Target, a DUF4160 domain-containing protein from Alphaproteobacteria: MPVIFRQDGFRFFFYSNEGSPLEPIHVHVRKGEGDAKFWLSPVGLAASDGFDARTLRQLEKIVQDRATFIERAWHEHFG

Starting binder, a 120-residue nanobody: ELQLVESGGGLVQAGGSLTVSCAASGDISGIDLLGWSRQAPGKERELVAEINLYDGTTYADTVKGRFTISRDNAKNTLYLQMNSLKPEDTAMYYCAADKLIREAVWEKHWGQGTQVTVSG

Predicted starting complex, target first:
Amino acid sequence: MPVIFRQDGFRFFFYSNEGSPLEPIHVHVRKGEGDAKFWLSPVGLAASDGFDARTLRQLEKIVQDRATFIERAWHEHFG
Amino acid sequence: ELQLVESGGGLVQAGGSLTVSCAASGDISGIDLLGWSRQAPGKERELVAEINLYDGTTYADTVKGRFTISRDNAKNTLYLQMNSLKPEDTAMYYCAADKLIREAVWEKHWGQGTQVTVSG
């Protein structure tokens, strides 16, 4: 469950067992009981629970702004 | 139990340099993210720098270009090299670790802090 970075109390991370090369690059987000999954290519919401629409828009912007950082971490992790 | 112990703080003149260290010991399993935060009197604790498992680093804008976070995995030690110090860098500096304790659940662990005072 490597955490890639934190921002605004959110943790952005990968599940370790998501090493399938068939699934598109993505990142998971958690804060409290809320979670979300975002695709990277292109950036977009894949799934969420416990976050409102305003929060999901904020998260999408963070993922867009950090996309290169997340993509580098993905390739280092999954290889 | 995970222990984080900071050292290397002190009094330094403006424009000077200082390195602070954080030694991790005890149950160091599951540490996914390491970082430094600081707290000046009367202010909230703020993130200074963090480093992930892939050596990806994030810095607060106020320290970019002046501070460098690094780690030595063989010694379980986190470092913060601080250059071009300013009086506004005066704060208690805390080592922090995000430790995975079960699937998608992390605990944040803090050290006791080391004081950095920049005069001049």

The site spans the target's N-terminal loop (Met1, Pro2, Val3), strand residues (Ile4, Phe5, Arg6, Arg11, Phe13, Arg30), loop residue Tyr15 and a helical surface (Arg66, Phe69, Arg72, Ala73, Glu76, His77). All structures and binding effects here are computed, not measured.

Each trial mutates the parent, meaning the best design so far. Mutated residues belong to the binder, and the partners they touch belong to the target. Numbering is sequential along each chain and follows no antibody scheme.

## Trial 1: Position 54

Q: Tyr54, in CDR2, lies against the target's Pro2, Ile4, Ala73, Glu76 and His77 and hydrogen-bonds to His77. Is Tyr54→Phe predicted to harm or help the complex?

A: Neither; it is roughly neutral, and the parent stays. Phenylalanine gives up the hydrogen bond and Ile4 but keeps the other contacts, while the backbone of binder Ala104 gains a hydrogen bond to target Arg30. The ring seems to matter more than its hydroxyl.

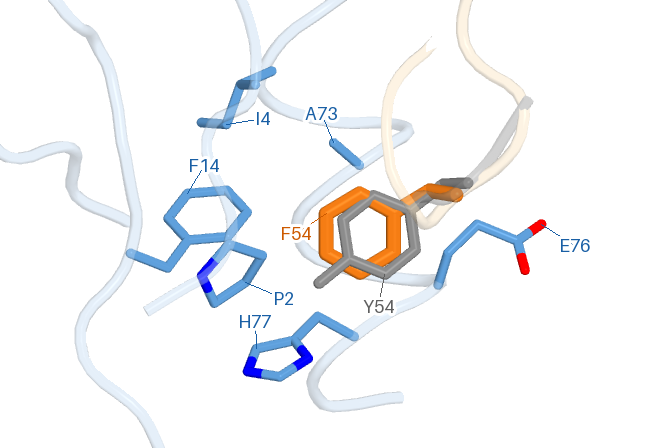
Tyr54→Phe, with the old side chain gray, the new one orange, and target residues including Pro2, Ala73 and His77 blue. Throughout, dashed lines are the polar contacts of just the one model drawn; the discussion ignores those that don't recur across predictions.

## Trial 2: Position 56

Q: Gly56, in CDR2, only grazes the target's Phe69. Is the Gly56→Leu variant predicted to bind less well than the parent?

A: No; it is predicted to bind better, and it becomes the parent. Leucine reaches Phe69, Arg72 and Ala73 on the target's helical surface. Covering that patch with a nonpolar side chain probably outweighs the lost contact between binder Leu53 and target Pro2.

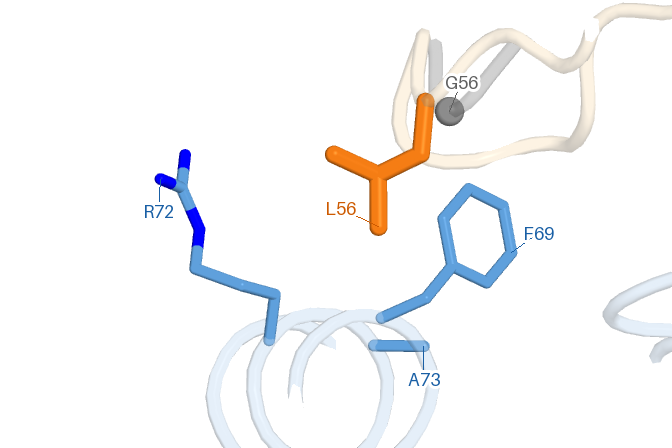
Gly56→Leu with target residues Phe69, Arg72 and Ala73.

## Trial 3: Position 32

Q: Asp32, in CDR1, rests on the target's Pro2 and Val3. Is Asp32→Trp positive, negative or null for predicted affinity?

A: Strongly negative, most likely. The variant has no reliable modelled placement, so its contacts cannot be read. The bulky indole may simply not fit beside the target's N-terminal loop.

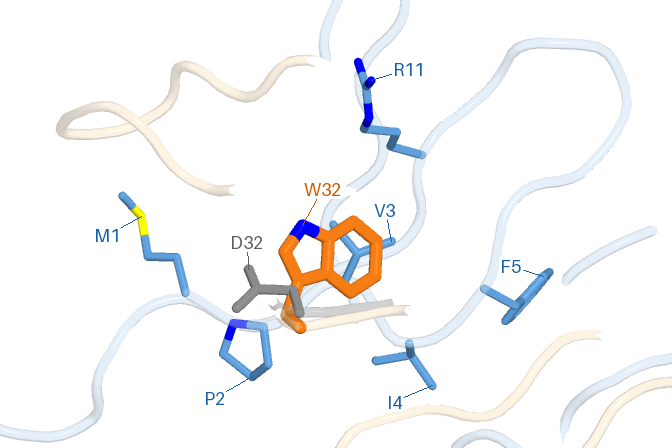
Asp32→Trp laid onto the parent's pose, near target Met1, Pro2 and Val3.

## Trial 4: Positions 52 and 57

Q: In CDR2, Asn52 touches target Ile4 and hydrogen-bonds to its backbone, while Thr57 brushes Phe69. How does binding shift, if at all, with Asn52→Glu and Thr57→Val?

A: It is predicted to shift sharply downward, and no convincing complex emerges. Glutamate is longer than asparagine and lacks its hydrogen-bond donor, which could disrupt the backbone contact, but this trial cannot separate the two mutations.

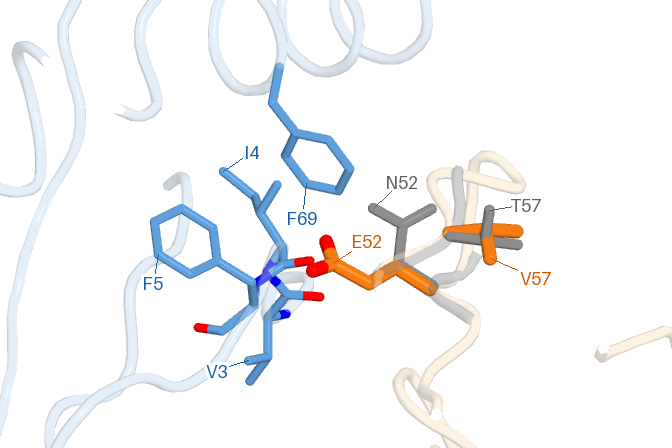
Asn52→Glu and Thr57→Val laid onto the parent's pose, with target Val3, Ile4, Phe5 and Phe69.

## Trial 5: Position 54

Q: In this parent, Tyr54 contacts target Pro2, Ala73, Glu76 and His77, with a hydrogen bond to His77. Would the Tyr54→Arg variant be expected to bind less well?

A: Yes, far less well by prediction, with no dependable pose. Arginine might look like a partner for target Glu76, but since phenylalanine is tolerated here, the likelier need is an aromatic ring, which a flexible, charged chain replaces poorly.

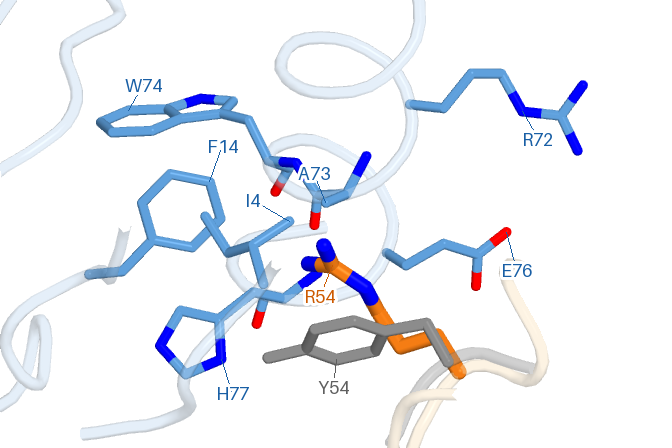
Tyr54→Arg laid onto the parent's pose, among target residues including Ala73, Glu76 and His77.

## Trial 6: Position 52

Q: Asn52 meets the target's strand at Ile4, through packing and a backbone hydrogen bond. As modelled, does the Asn52→Ile variant bind less or more avidly than the parent?

A: Much less avidly, the prediction says, and its position on the target is uncertain. Isoleucine is similar in size, but its branched side chain cannot hydrogen-bond. This single mutation suggests that asparagine's amide is important.

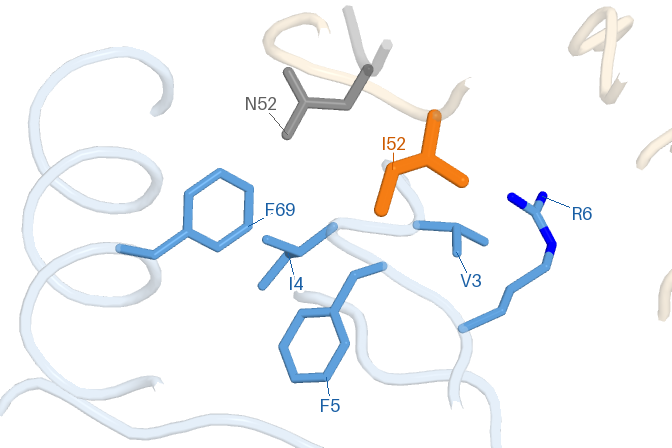
Asn52→Ile with the target's Val3 to Arg6 stretch and Phe69.

## Trial 7: Position 33

Q: Leu33, in CDR1, nestles against target Val3, Phe5 and Arg6. Is Leu33→Asn harmful or helpful to the complex?

A: It is predicted to be very harmful, and no trustworthy bound arrangement is found. Asparagine has roughly leucine's shape but would put a polar amide against a largely nonpolar patch, probably shedding water with little in return.

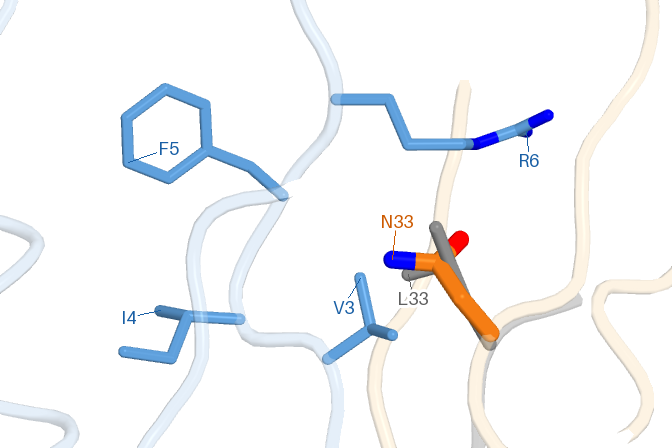
Leu33→Asn beside target Val3, Ile4, Phe5 and Arg6.

## Trial 8: Position 104

Q: Ala104, in CDR3, touches target Met1. Would one expect the Ala104→Leu variant to bind less well than the parent?

A: No, comparable binding is expected, and alanine stays. Leucine keeps Met1 and also reaches the target's Phe13, Tyr15 and Arg30. The contacts do not explain why this extra packing brings no gain.

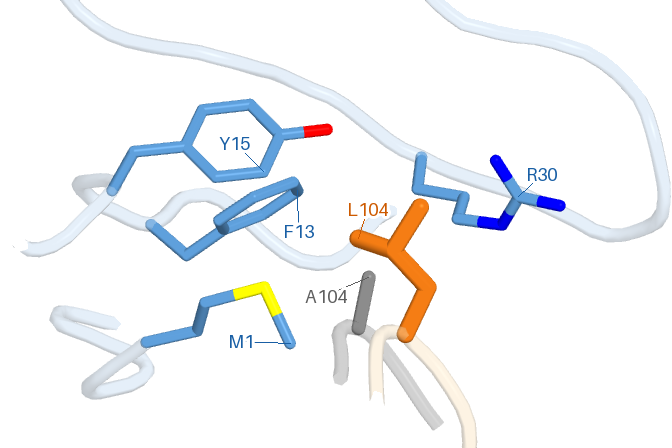
Ala104→Leu with target Met1, Phe13, Tyr15 and Arg30.

## Trial 9: Position 106

Q: Trp106, in CDR3, spans target Met1, Val3, Arg11 and Phe13. Does Trp106→Gln rate as positive, negative or null for computed affinity?

A: Heavily negative, most likely, and the variant cannot be placed with confidence. Glutamine presumably lacks the broad, flat surface needed to cover these nonpolar side chains and lie along the arginine.

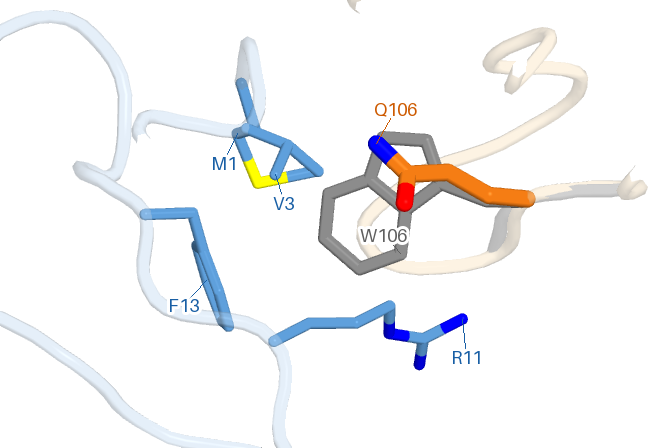
Trp106→Gln with target Met1, Val3, Arg11 and Phe13.

## Trial 10: Position 32

Q: Asp32 sits against Pro2 and Val3 of the target's N-terminal loop. Which way, if any, does Asp32→Glu shift binding?

A: Predicted binding shifts upward, and the mutation is carried forward. Glutamate keeps both contacts and adds a hydrogen bond to the Val3 backbone, while binder Leu53 regains target Pro2. The charge is unchanged, so the extra methylene probably supplies the reach for that bond.

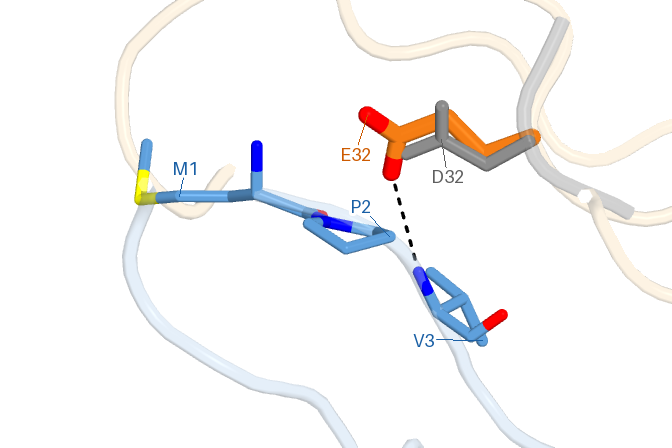
Asp32→Glu beside target Met1, Pro2 and Val3.

## Trial 11: Positions 54 and 58

Q: In CDR2, Tyr54 now touches target Pro2, Ile4, Glu76 and His77 and hydrogen-bonds to His77, while Thr58 hydrogen-bonds to Arg66. Would a variant with Tyr54→Asn and Thr58→Trp be predicted to bind less well?

A: Yes, it is expected to bind far less well, and it has no credible pose. Losing the ring at 54, crowding at 58, or both could be responsible.

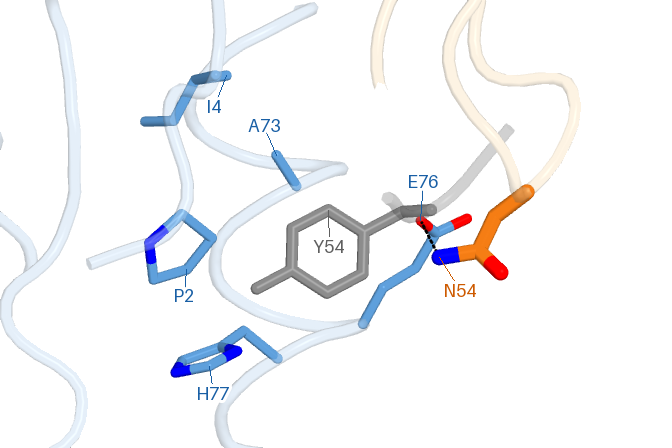
Tyr54→Asn, one of the two mutations, with target Pro2, Ile4, Ala73, Glu76 and His77.

## Trial 12: Positions 33 and 108

Q: Leu33 contacts target Val3, Phe5 and Arg6. Lys108, in CDR3, also lies against Arg6, bringing two positive charges close. With Leu33→Gln and Lys108→Tyr, is the nanobody expected to bind less or more avidly?

A: Less avidly, as modelled. Tyr108 removes the repulsion and both touches and hydrogen-bonds to Arg6. However, Gln33 only skims the target from Val3 to Arg6, and binder Asn52 loses its packing against Ile4. Trial 7 makes the polar residue at 33 the likelier cause, though neither mutation is tested alone.

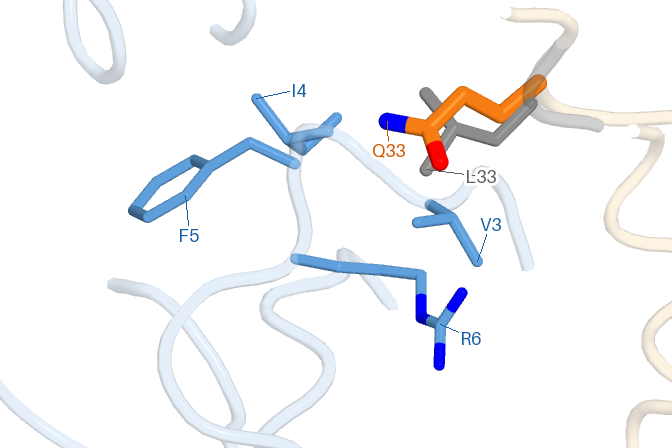
Leu33→Gln, one of the two mutations, with target Val3, Ile4, Phe5 and Arg6.

## Trial 13: Position 50

Q: Glu50, in CDR2, leans on target Phe5 and hydrogen-bonds to the Arg6 backbone. Does Glu50→Phe harm or help the complex?

A: It harms the modelled complex severely, leaving no well-defined pose. A phenyl ring cannot make the backbone hydrogen bond and may also be too bulky so close to the target's strand.

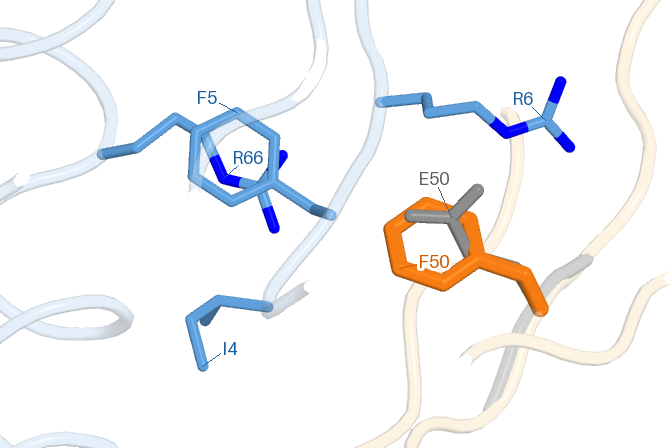
Glu50→Phe laid onto the parent's pose, with target Ile4, Phe5, Arg6 and Arg66.

## Trial 14: Positions 58 and 108

Q: Thr58 hydrogen-bonds to target Arg66, and Lys108 sits against the like-charged Arg6. Is a variant with Thr58→Ile and Lys108→Glu expected to bind less well than the parent?

A: No; better binding is predicted, and both mutations pass into the parent. Ile58 trades the hydrogen bond for packing against Phe5, Arg66 and Phe69, and Glu108 forms a salt bridge with Arg6. Binder Glu32 loses its packing against Val3, as does binder Ala104 against Arg30. Better nonpolar contact and a repulsion turned into attraction are both plausible causes, and their shares are unknown.

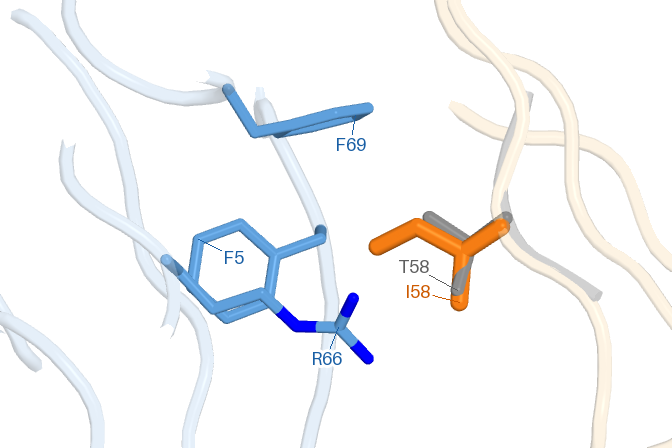
Thr58→Ile, one of the two mutations, with target Phe5, Arg66 and Phe69.

## Trial 15: Position 98

Q: Asp98, in CDR3, forms salt bridges with target Arg6 and Arg11. Is Asp98→Thr positive, negative or null for predicted affinity?

A: Null, most likely, so aspartate remains. Threonine makes only glancing contact with Val3, Arg6 and Arg11, but binder Glu108 picks up a salt bridge to Arg11, which may make up for the loss.

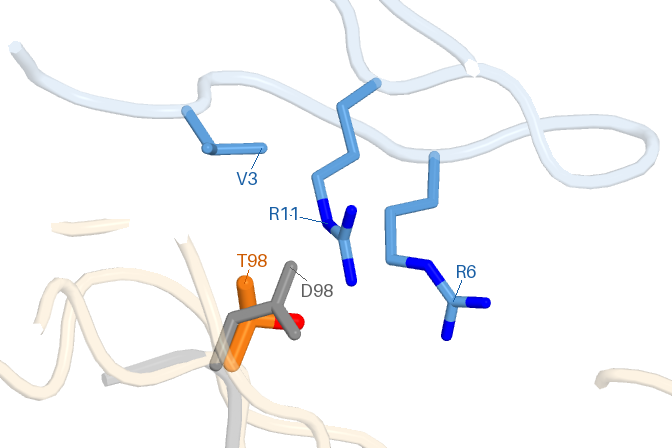
Asp98→Thr with target Val3, Arg6 and Arg11.

## Trial 16: Position 103

Q: Glu103, in CDR3, touches target Met1. How does binding shift, if at all, with Glu103→Tyr?

A: Computed binding hardly shifts, and the parent is kept. Tyrosine contacts Tyr15 as well as Met1, and binder Glu32 again rests against Val3. As at position 104, added contact in this part of CDR3 appears to count for little.

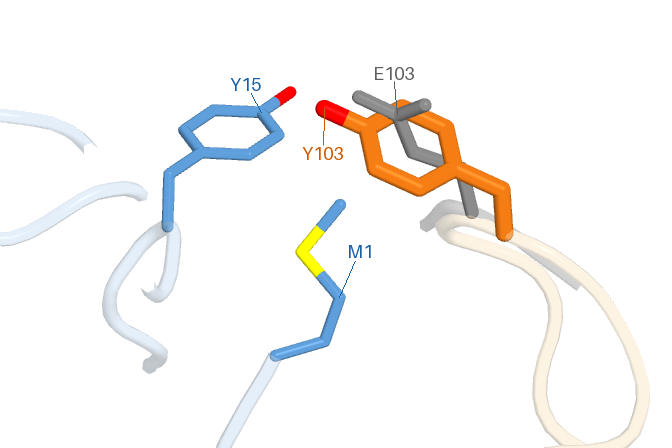
Glu103→Tyr with target Met1 and Tyr15.

## Trial 17: Positions 100 and 106

Q: In CDR3, Leu100 touches target Met1, and Trp106 covers Met1, Val3, Arg11 and Phe13. Would a variant with Leu100→Val and Trp106→Arg be expected to bind less well than the parent?

A: Yes, far less well in the prediction. Val100 makes no lasting contact. Arg106 hydrogen-bonds to the Met1 backbone and touches Val3 and Arg11, but loses Phe13 and places its positive charge beside Arg11. Elsewhere, binder Glu50 loses Phe5 and Glu103 loses Met1, while Asp98 gains packing against Arg6. Lost packing and repulsion probably combine, though neither mutation is isolated.

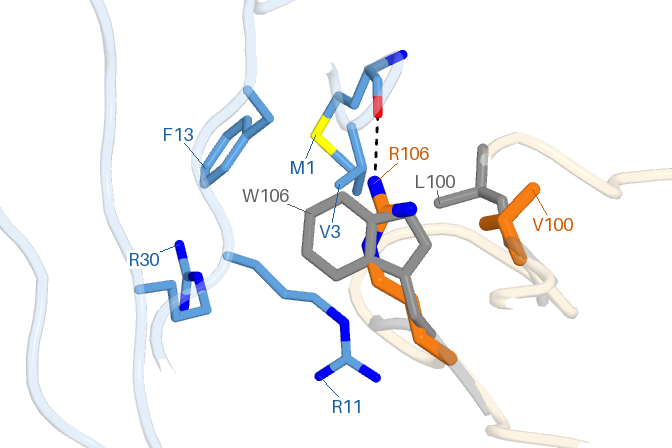
Leu100→Val and Trp106→Arg with target Met1, Val3, Arg11, Phe13 and Arg30.

## Trial 18: Position 106

Q: The indole of Trp106 lies across target Met1, Val3, Arg11 and Phe13. Is the Trp106→Phe variant predicted to bind less or more avidly?

A: It is expected to bind less avidly. Phenylalanine holds Val3 and Arg11 but misses Met1 and Phe13, and binder Asn52 no longer packs against Ile4. The drop is milder than with glutamine, suggesting that an aromatic ring helps and that tryptophan's full breadth helps more.

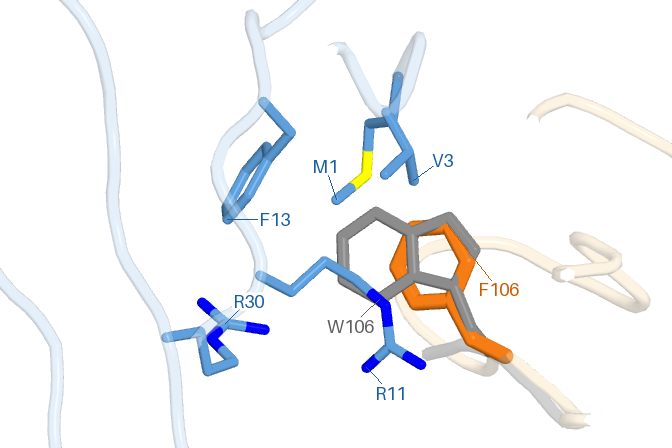
Trp106→Phe with target Met1, Val3, Arg11, Phe13 and Arg30.

## Trial 19: Positions 33 and 58

Q: Leu33 contacts target Val3, Phe5 and Arg6, and Ile58 contacts Phe5, Arg66 and Phe69. Are Leu33→His and Ile58→Phe together harmful or helpful?

A: Very harmful, by prediction. His33 keeps Val3 and Arg6, and Phe58 keeps only Arg66, so both lose Phe5. Packing gained by binder Glu32, Asp98 and Ala104, against Val3, Arg6 and Phe13 respectively, does not compensate. Rigid rings may fit around target Phe5 less well than aliphatic chains do, but either mutation could dominate.

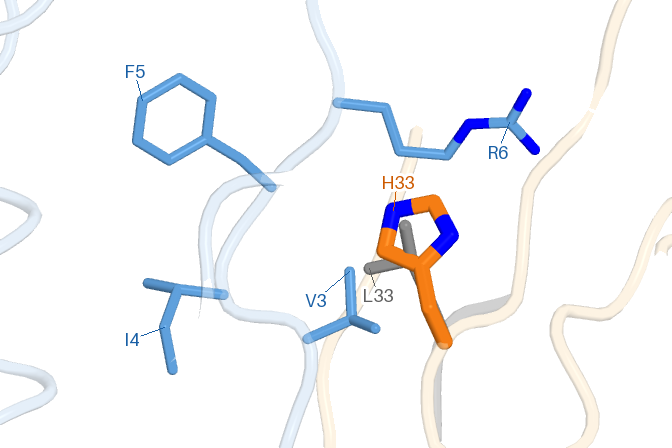
Leu33→His, one of the two mutations, with target Val3, Ile4, Phe5 and Arg6.

## The best design

The best of the series is the trial 14 variant, which carries Asp32→Glu, Gly56→Leu, Thr58→Ile and Lys108→Glu. It is predicted to bind far better than the starting nanobody, and its interface is modelled with confidence.

Its sequence: ELQLVESGGGLVQAGGSLTVSCAASGDISGIELLGWSRQAPGKERELVAEINLYDLTIYADTVKGRFTISRDNAKNTLYLQMNSLKPEDTAMYYCAADKLIREAVWEEHWGQGTQVTVSG

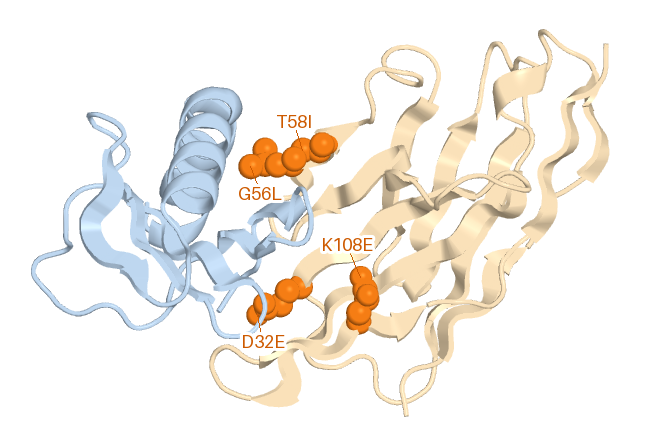
The whole final complex, with the target pale blue, the binder pale orange, and the side chains that differ from the start as orange spheres.

## What this target wants

Along the target's first residues, the predictions favor polar side chains that reach its backbone: binder Glu32 to Val3, Asn52 to Ile4 and Glu50 to Arg6. Around these they favor aliphatic packing, with Leu33 against target Val3 and Phe5, and Leu56 against Phe69, Arg72 and Ala73. Binder position 54 does well with an aromatic ring, either tyrosine or phenylalanine, while 106 does best with tryptophan.

Ile58 against target Phe5 and Phe69, and Glu108 opposite target Arg6, are favored as a pair. With Glu108 present, the acid at binder position 98 appears replaceable, and the larger residues tried at 103 and 104 bring no predicted gain.

The predictions argue against tryptophan at 32, polar residues at 33, nonpolar replacements at 50 or 52, and giving up the ring at 54 or the indole at 106. Aromatic residues at 58 and positive charge near target Arg6 or Arg11 also look unfavorable, though that evidence comes only from paired mutations.